Biochemist: The target is a VOC family protein from Bacillaceae.

Target sequence: MVLQRLSLVTIGCYDLPLLRKFYNNLGWEETDHGYVDYAIFKTAGVLLSLYSVEKLARDTGLEIMKPNTFFKGVTFSINVDKPIQVDETIEVVRGLGGNIIIEPNEPTGSFRSSTFADPENNIWEVAYNPDSTFDERGAMLTI

Starting minibinder: NEEDEKIMRRKQTLAEILQYLEDEGETNTPAYNEVYDELVELLRTKKFQKALKRRLKEQAERR

Predicted complex (target, then binder):
């Protein structure tokens, strides 16, 4: 039996100071366990860490891809409590120079979603689903 | 500064009106849509974006 846990996700960074600044500027708080070359953010139930893509690949024994604009095959999601929070998030990202891929859409008062990329093309969906429930930390219990 | 506080208060007022209308089940009404659109427009202004960026930097620096 394998424990059904996703405890931490690491984003491999080509320019760690750049990505670290982006996530700090979103208003996200780093934990005390970061270093100059390693950043960790608490989220609701999952840790998000930023680490050199070259060092991360070295730990696996695999080669990295050169920096590119192709889809990396993974998306992350920020699911929010109110439709306007989708819009609020996207305007923060826009103001930081982030890339808005899909503008906020769907009728107000129902599902609302948008998609942005961080400076290294890691893809985030921001979504309001009125049927979702969350625990007191903001971790999603139902979609 | 006073200009930042003024625009953040305006944003908060619009958000509170939206919350009230949501609590009353009025999300499919012209009034709700008008307040929603007004808030989106405010979020996109240069004034608001500058105020927000300053607030976020100040919060990050205090940590």
């Amino acid at each position: 039996m394998v424990l059904q846990r996703l405890s931490l996700v690491t984003i491999g960074c080509y320019d760690l100071p750049l990505l670290r600044k982006f996530y700090n500027n979103l208003g996200w708080e780093e934990t005390d366990h970061g270093y100059v070359d390693y950043a960790i953010f608490k989220t609701a139930g999952v840790l998000l860490s930023l680490y050199s893509v070259e060092k991360l690949a070295r730990d696996t024994g695999l080669e990295i891809m050169k920096p590119n604009t192709f889809f990396k095959g993974v998306t992350f999601s920020i699911n929010v409590d109110k439709p306007i929070q989708v819009d609020e998030t996207i305007e923060v990202v826009r103001g930081l120079g982030g890339n808005i891929i899909i503008e906020p859409n769907e009728p107000t008062g129902s599902f609302r979603s948008s998609t942005f990329a961080d400076p290294e093309n890691n893809i985030w969906e921001v979504a309001y689903n009125p049927d979702s429930t969350f625990d007191e930390r903001g971790a999603m219990l139902t979609i | 500064n006073e200009e930042d506080e003024k625009i953040m208060r305006r944003k908060q007022t619009l958000a509170e009106i939206l919350q009230y209308l949501e609590d009353e089940g009025e999300t499919n009404t012209p009034a709700y849509n008008e307040v929603y659109d007004e808030l989106v427009e405010l979020l996109r202004t240069k004034k608001f974006q500058k105020a927000l960026k300053r607030r976020l930097k100040e919060q990050a620096e205090r940590r």

All structures and changes in binding discussed here come from computation, not from measurement.

What do the binder substitutions M8F and L39A do in the first trial?

Structural biologist: Predicted binding is about the same, so the starting design stays. Position 8, in the binder's first helix, has no stable contact with the target as either residue. Position 39, in the second helix, rests against the target's I84 as leucine and still does as alanine.

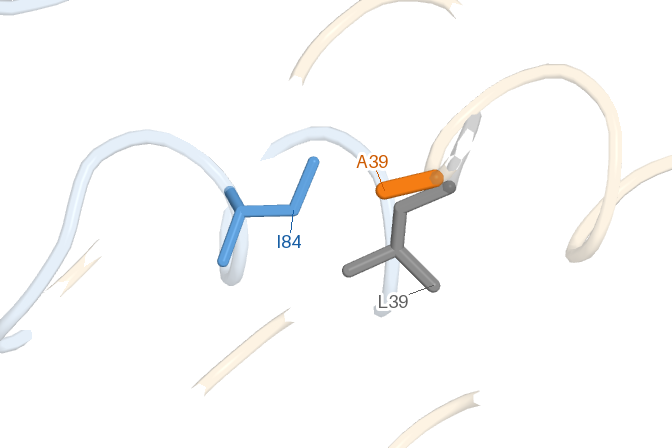
L39A is shown beside target I84, with the old side chain in gray, the new one in orange and target residues in blue. Throughout, dashed lines are the polar contacts of just the one model drawn; the text goes by what most predictions agree on, which may be fewer bonds.

Biochemist: What about K53L with L56F, in the third helix?

Structural biologist: Predicted binding is far weaker. Originally, K53 grazes the target's G95, and L56 grazes its N25 and V92. The variant cannot be placed reliably on the target, so there are no new contacts to explain the loss.

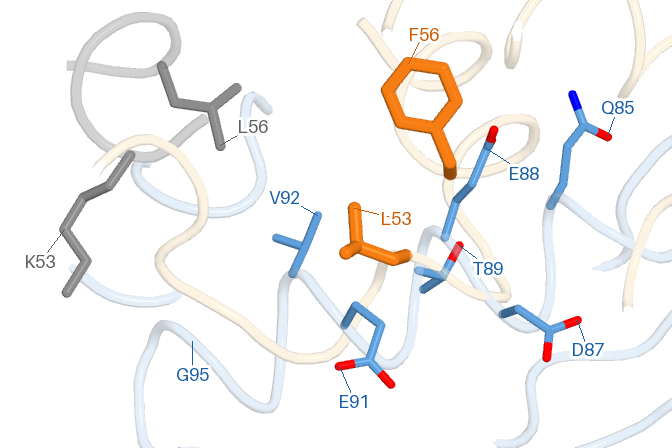
K53L and L56F are shown near target E91, V92 and G95, with the variant laid onto the earlier design's pose.

Biochemist: And R44K with A60R?

Structural biologist: This pair is computed to be favorable and becomes the best design so far. In the second helix, R44 forms salt bridges with the target's E91 and E103, close to its like-charged R94. Lysine keeps only the packing against E91 in this model. In the third helix, R60 just reaches the target's N24 and N25, where alanine had no lasting contact. Binder L52 loses its packing, and binder R63 its backbone hydrogen bonds, so the contacts do not readily explain the gain.

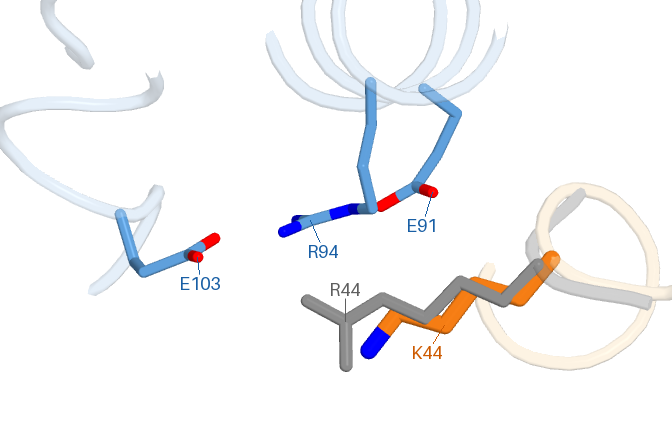
R44K is shown with target E91, R94 and E103.

Biochemist: With those carried forward, how do K11Y and Q49F fare?

Structural biologist: Predicted binding is stronger, and both join the best design so far. In the first helix, Y11 replaces lysine's salt bridge to the target's E88 with a hydrogen bond and packing. In the third, Q49 only brushed the target's E91 and G95, whereas F49 lies against G95 and L96. Glycine leaves the helix backbone exposed, which may suit a flat ring beside a leucine. Binder R60 also gains hydrogen bonds to the target backbone at N24 and W28, though binder K53 and R63 lose contacts. Neither substitution can be credited alone.

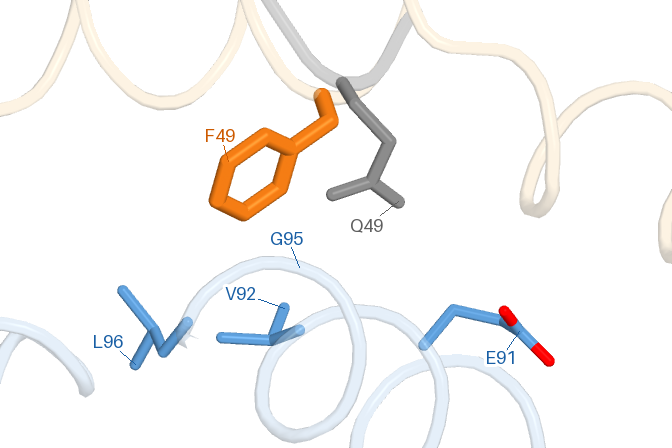
Q49F is shown with target E91, V92, G95 and L96.

Biochemist: What happens with Y32M and K44Y, both in the second helix?

Structural biologist: The variant is far inferior by the score and has no dependable bound pose. Y32 lightly touches the target's P83 and T108, while K44 lies against its E91, near R94. Losing a positive charge beside that glutamate could hurt, but so could replacing Y32.

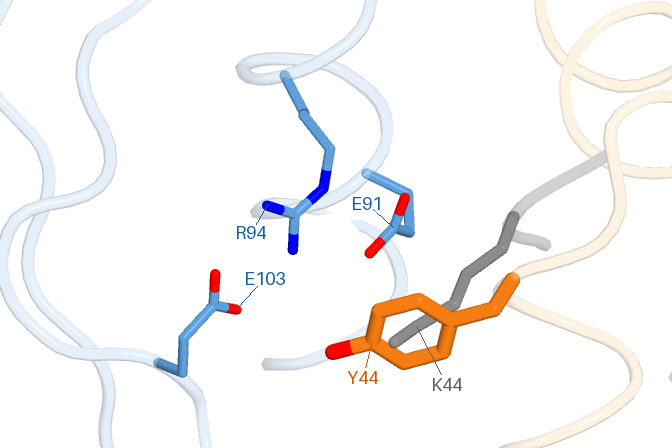
K44Y is shown with target E91, R94 and E103.

Biochemist: Suppose F49A is combined with R63A, at the binder's C-terminal end.

Structural biologist: That is computed to be strongly unfavorable. F49 covered the target's G95 and L96, and R63 formed a salt bridge with its E29. Neither alanine holds a contact. Binder L18, L43 and L56 also lose some packing, which suggests that the interface loosens beyond the substituted positions.

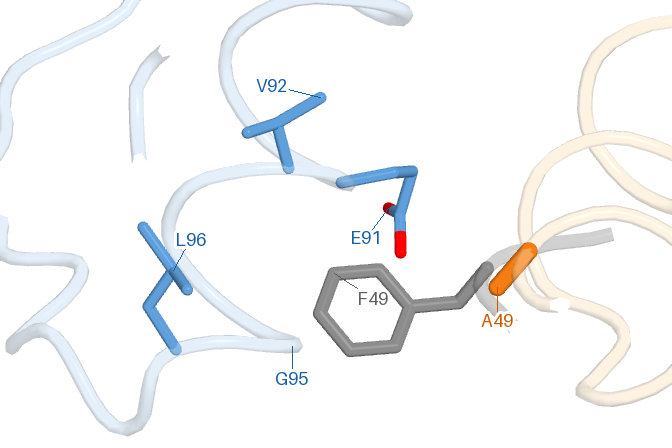
F49A is shown with target E91, V92, G95 and L96.

Biochemist: How about E22L in the first helix, with K44R restoring the arginine?

Structural biologist: Predicted binding is much weaker. E22 skims the target's K82 and P83, and leucine skims only P83. R44 keeps the packing against target E91 and adds a salt bridge, while binder Q19 and Y32 gain contacts too. Those gains do not explain a loss. Removing a negative charge near K82 may be costly, but that effect is not isolated.

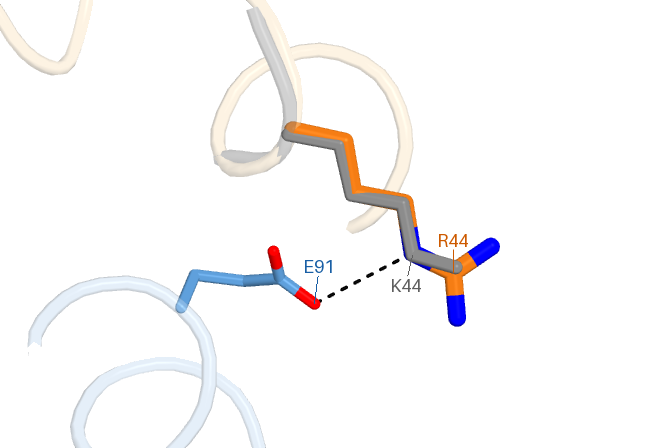
K44R is shown beside target E91.

Biochemist: What do Y36I and F49D give?

Structural biologist: A far inferior design by the score, with no reliable placement. Y36, in the second helix, nestles against the target's P83, I84, D87, T108 and R112. It hydrogen-bonds to D87, R112 and the backbone of P83 and I84. Isoleucine has neither the ring nor the hydroxyl for that role. Aspartate at 49 would also put a charge where phenylalanine covered the target's G95 and L96, so either change could be damaging.

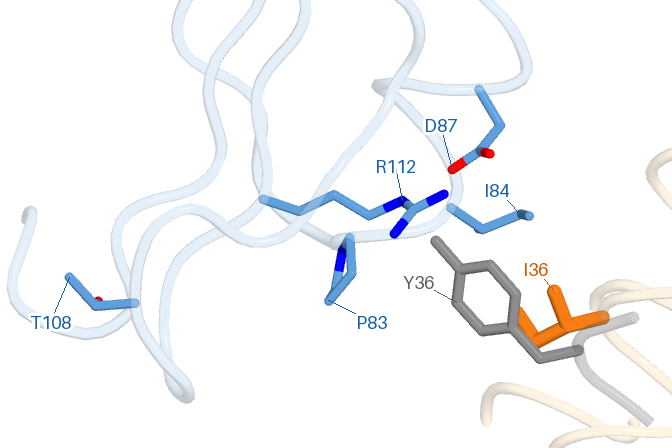
Y36I is shown with target P83, I84, D87, T108 and R112.

Biochemist: And Y36T with L56V?

Structural biologist: Predicted binding is far weaker, and the pose is again uncertain. Threonine has a hydroxyl, but is probably too short to reach tyrosine's partners around target D87 and R112. L56 lies against the target's N25 and G27 in the best design so far, and the shorter valine might not reach them.

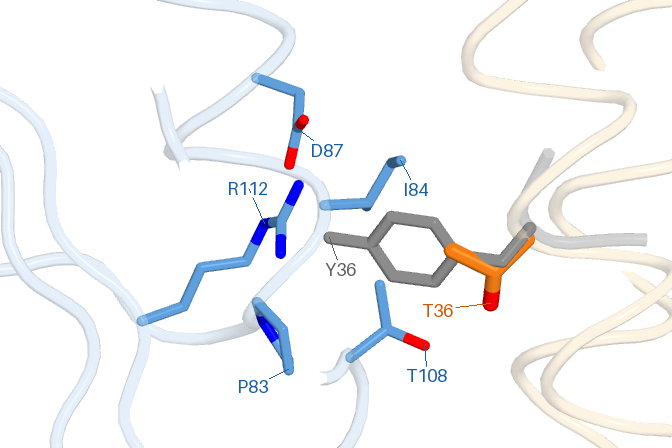
Y36T is shown with target P83, I84, D87, T108 and R112.

Biochemist: What follows from Y32L and V40L?

Structural biologist: These are computed to be highly unfavorable, and no trustworthy complex emerges. Y32 has only glancing contact with the target's P83 and T108, while V40, further along the second helix, sits against its D87. A longer leucine might crowd that aspartate, which is also a partner of binder Y36, but this is conjecture.

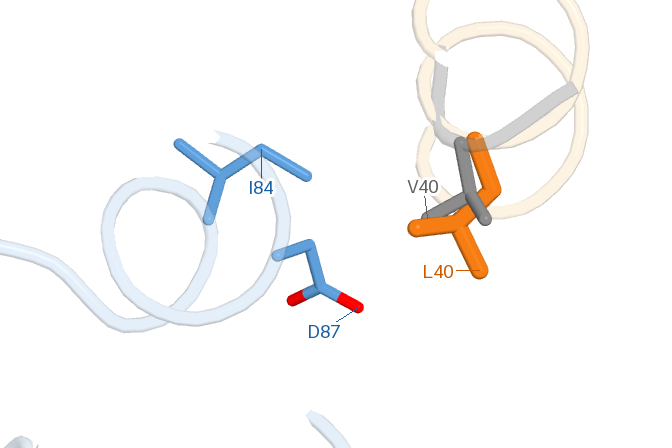
V40L is shown with target I84 and D87.

Biochemist: Take L39I, R60Y and R63G together.

Structural biologist: By the score, that design is far inferior. I39 still meets the target's I84, as leucine did. Y60 merely brushes target N24, giving up arginine's packing there and its hydrogen bonds to the backbone of N24 and W28. G63 loses the salt bridge to target E29, and binder L43 and L56 each lose packing. The long, hydrogen-bond-donating arginines seem to suit this polar patch, although L39I may contribute to the loss.

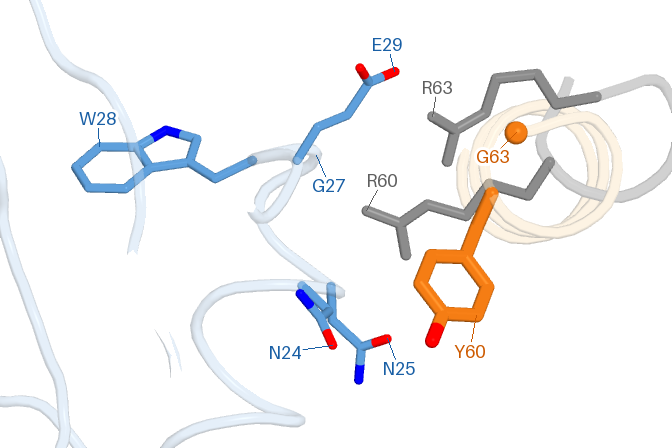
R60Y and R63G are shown with target N24, N25, G27, W28 and E29.

Biochemist: What about Y32H with F49T?

Structural biologist: Predicted binding becomes much weaker. H32 keeps tyrosine's slight contact with target T108 but not with P83. T49 fails to hold the target's G95 and L96, and binder L56 and R60 lose contacts as well. This fits the idea that a large side chain at 49 helps seat the third helix.

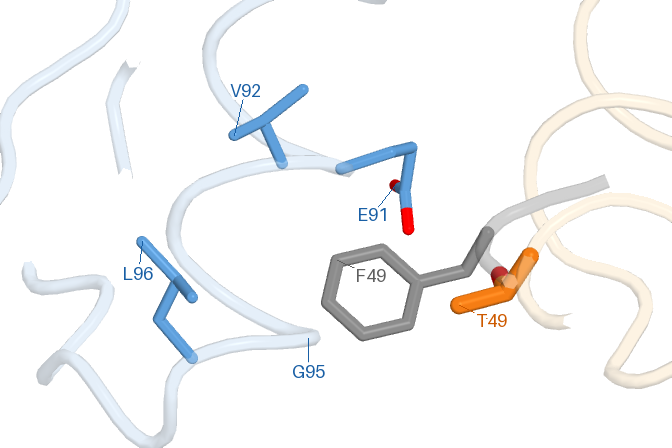
F49T is shown with target E91, V92, G95 and L96.

Biochemist: And F49M with R63A?

Structural biologist: The pair is computed to be unfavorable. M49 settles against the target's E91 instead of G95 and L96, and A63 loses the salt bridge to its E29. Binder L56 and R60 also lose contacts. Still, the penalty is smaller than for F49A with R63A. Those variants differ only at 49, so the predictions prefer methionine to alanine there, perhaps because it still reaches the target.

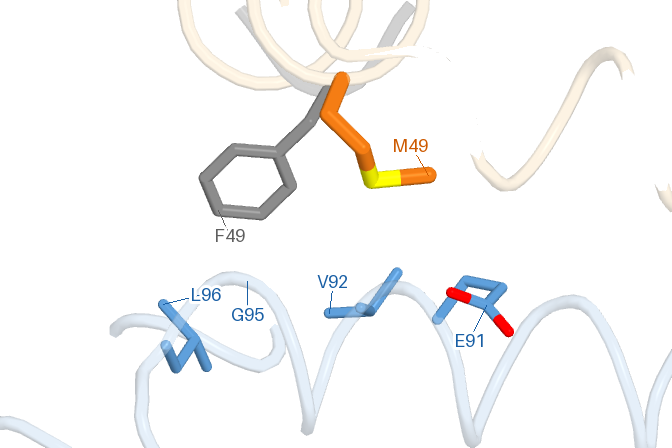
F49M is shown with target E91, V92, G95 and L96.

Biochemist: How does the combination of M8F, Q19D and D37A do?

Structural biologist: It is superior by the score, and all of them enter the best design so far. In the first helix, Q19 hydrogen-bonded to the target's K82, whereas D19 lies against that lysine and forms a salt bridge. Positions 8 and 37 have no persistent target contact before or after, and binder L18 loses its packing against target I84. The charge pair is the most visible explanation, but alanine at 37 could also help by stabilizing the second helix.

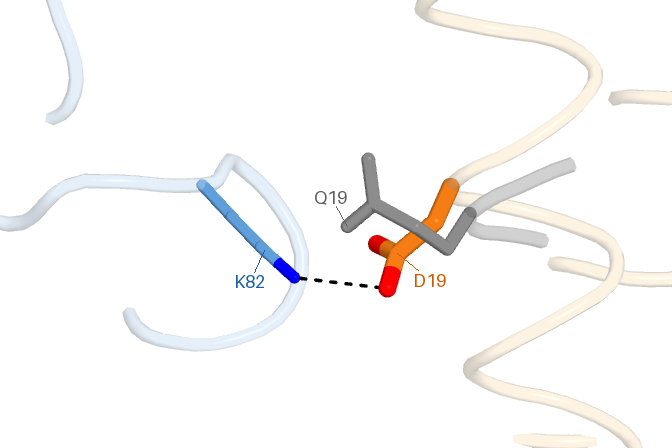
Q19D is shown beside target K82.

Biochemist: On that design, what do N33K and L56I do?

Structural biologist: Predicted binding is weaker. In the second helix, N33 has no regular partner, and lysine only grazes the target's P107. Position 56 rests against target G27 as either leucine or isoleucine. The contacts give no clear reason for the loss.

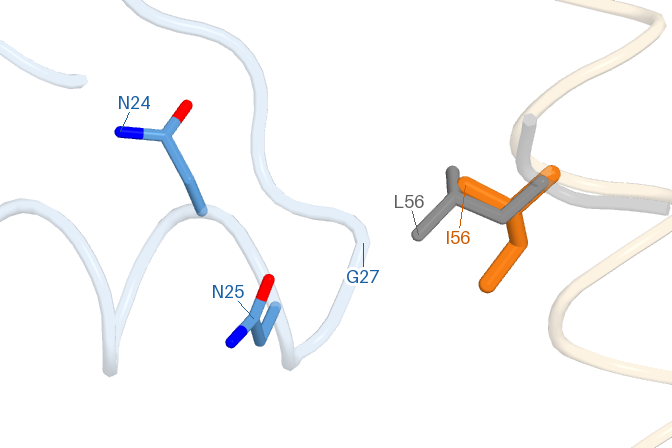
L56I is shown with target N24, N25 and G27.

Biochemist: What about A15L in the first helix and V35A in the second?

Structural biologist: They are computed to be unfavorable. L15 just touches the target's I84 and E88, which alanine did not hold. Position 35 makes no stable target contact either way, and binder K44 loses the salt bridge to target E91 that it has in the best design so far. Trimming the valine might disturb the binder's own packing.

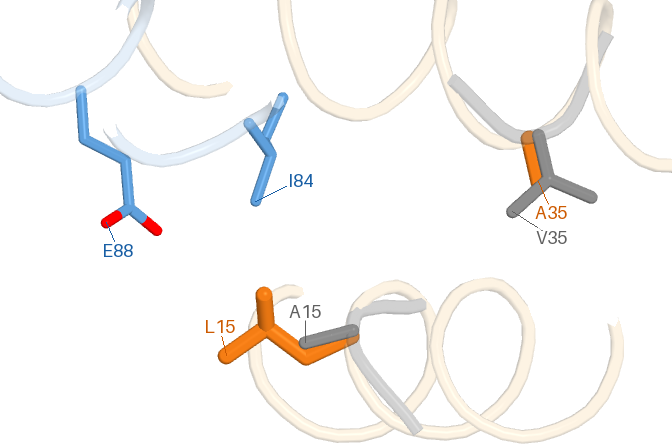
A15L and V35A are shown with target I84 and E88.

Biochemist: And V35A paired with L56I?

Structural biologist: That design is inferior by the score. Position 35 remains without a target partner, I56 only skims the target's G27 where leucine sat against it, and binder D19 loses its packing against target K82. Each substitution also appears in another losing pair, but neither is tested alone.

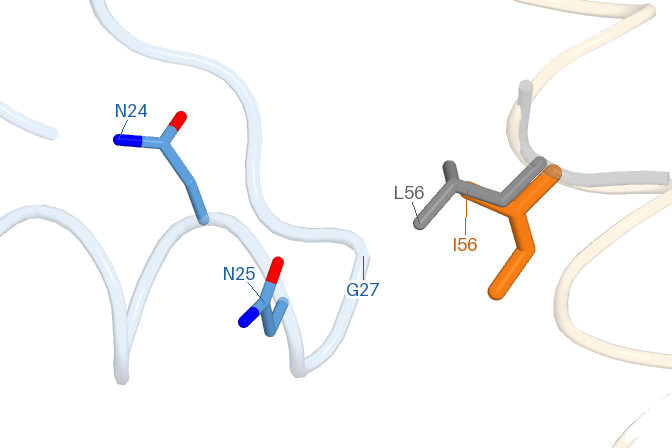
L56I is shown with target N24, N25 and G27.

Biochemist: What do L39Y and V40I do?

Structural biologist: Predicted binding is far weaker, with no credible pose. L39 and V40 rest against the target's I84 and D87, respectively. Both replacements add bulk, so crowding is a plausible cause.

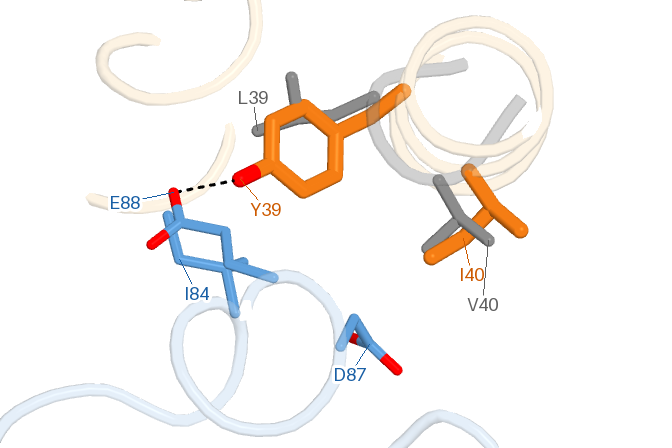
L39Y and V40I are shown with target I84, D87 and E88.

Biochemist: Which design is best overall?

Structural biologist: The one carrying M8F, K11Y, Q19D, D37A, R44K, Q49F and A60R. Its predicted binding is much stronger than that of the starting design, and its interface is modelled with confidence.

Final sequence: NEEDEKIFRRYQTLAEILDYLEDEGETNTPAYNEVYAELVELLKTKKFFKALKRRLKEQRERR

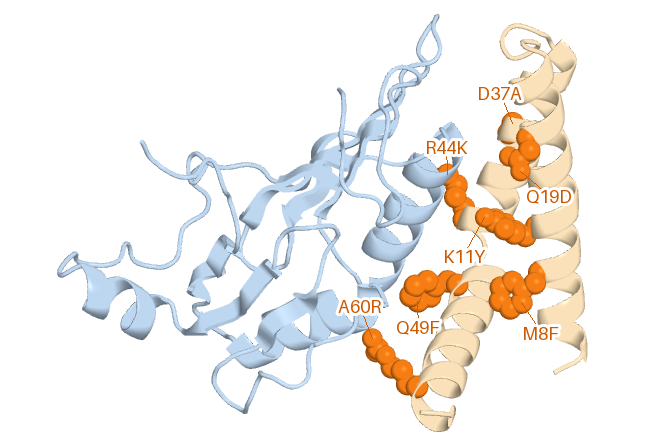
The final complex is shown with the target in pale blue, the binder in pale orange and side chains that differ from the start as orange spheres.

Biochemist: So what does this target want from a binder?

Structural biologist: The predictions favor a second helix laid against the target's helix from P83 to E91. Binder Y36 supplies a ring and hydrogen bonds among target P83, I84, D87 and R112. Binder L39, V40 and L43 provide aliphatic packing, and K44 pairs with target E91.

From the first helix, they favor a tyrosine at 11 against target E88 and an acidic residue at 19 facing target K82. From the third helix and tail, they favor phenylalanine at 49 over target G95 and L96, leucine at 56 against target G27, and arginines at 60 and 63. The former bonds to the target backbone at N24 and W28, and the latter pairs with target E29.

They disfavor designs that replace Y36, put small or charged residues at 49, enlarge V40 or remove those arginines. Variants replacing binder Y32, E22 or V35 also fare poorly, despite little or no target contact there. Since substitutions always come in combination, these preferences are inferences, firmest where a pattern recurs.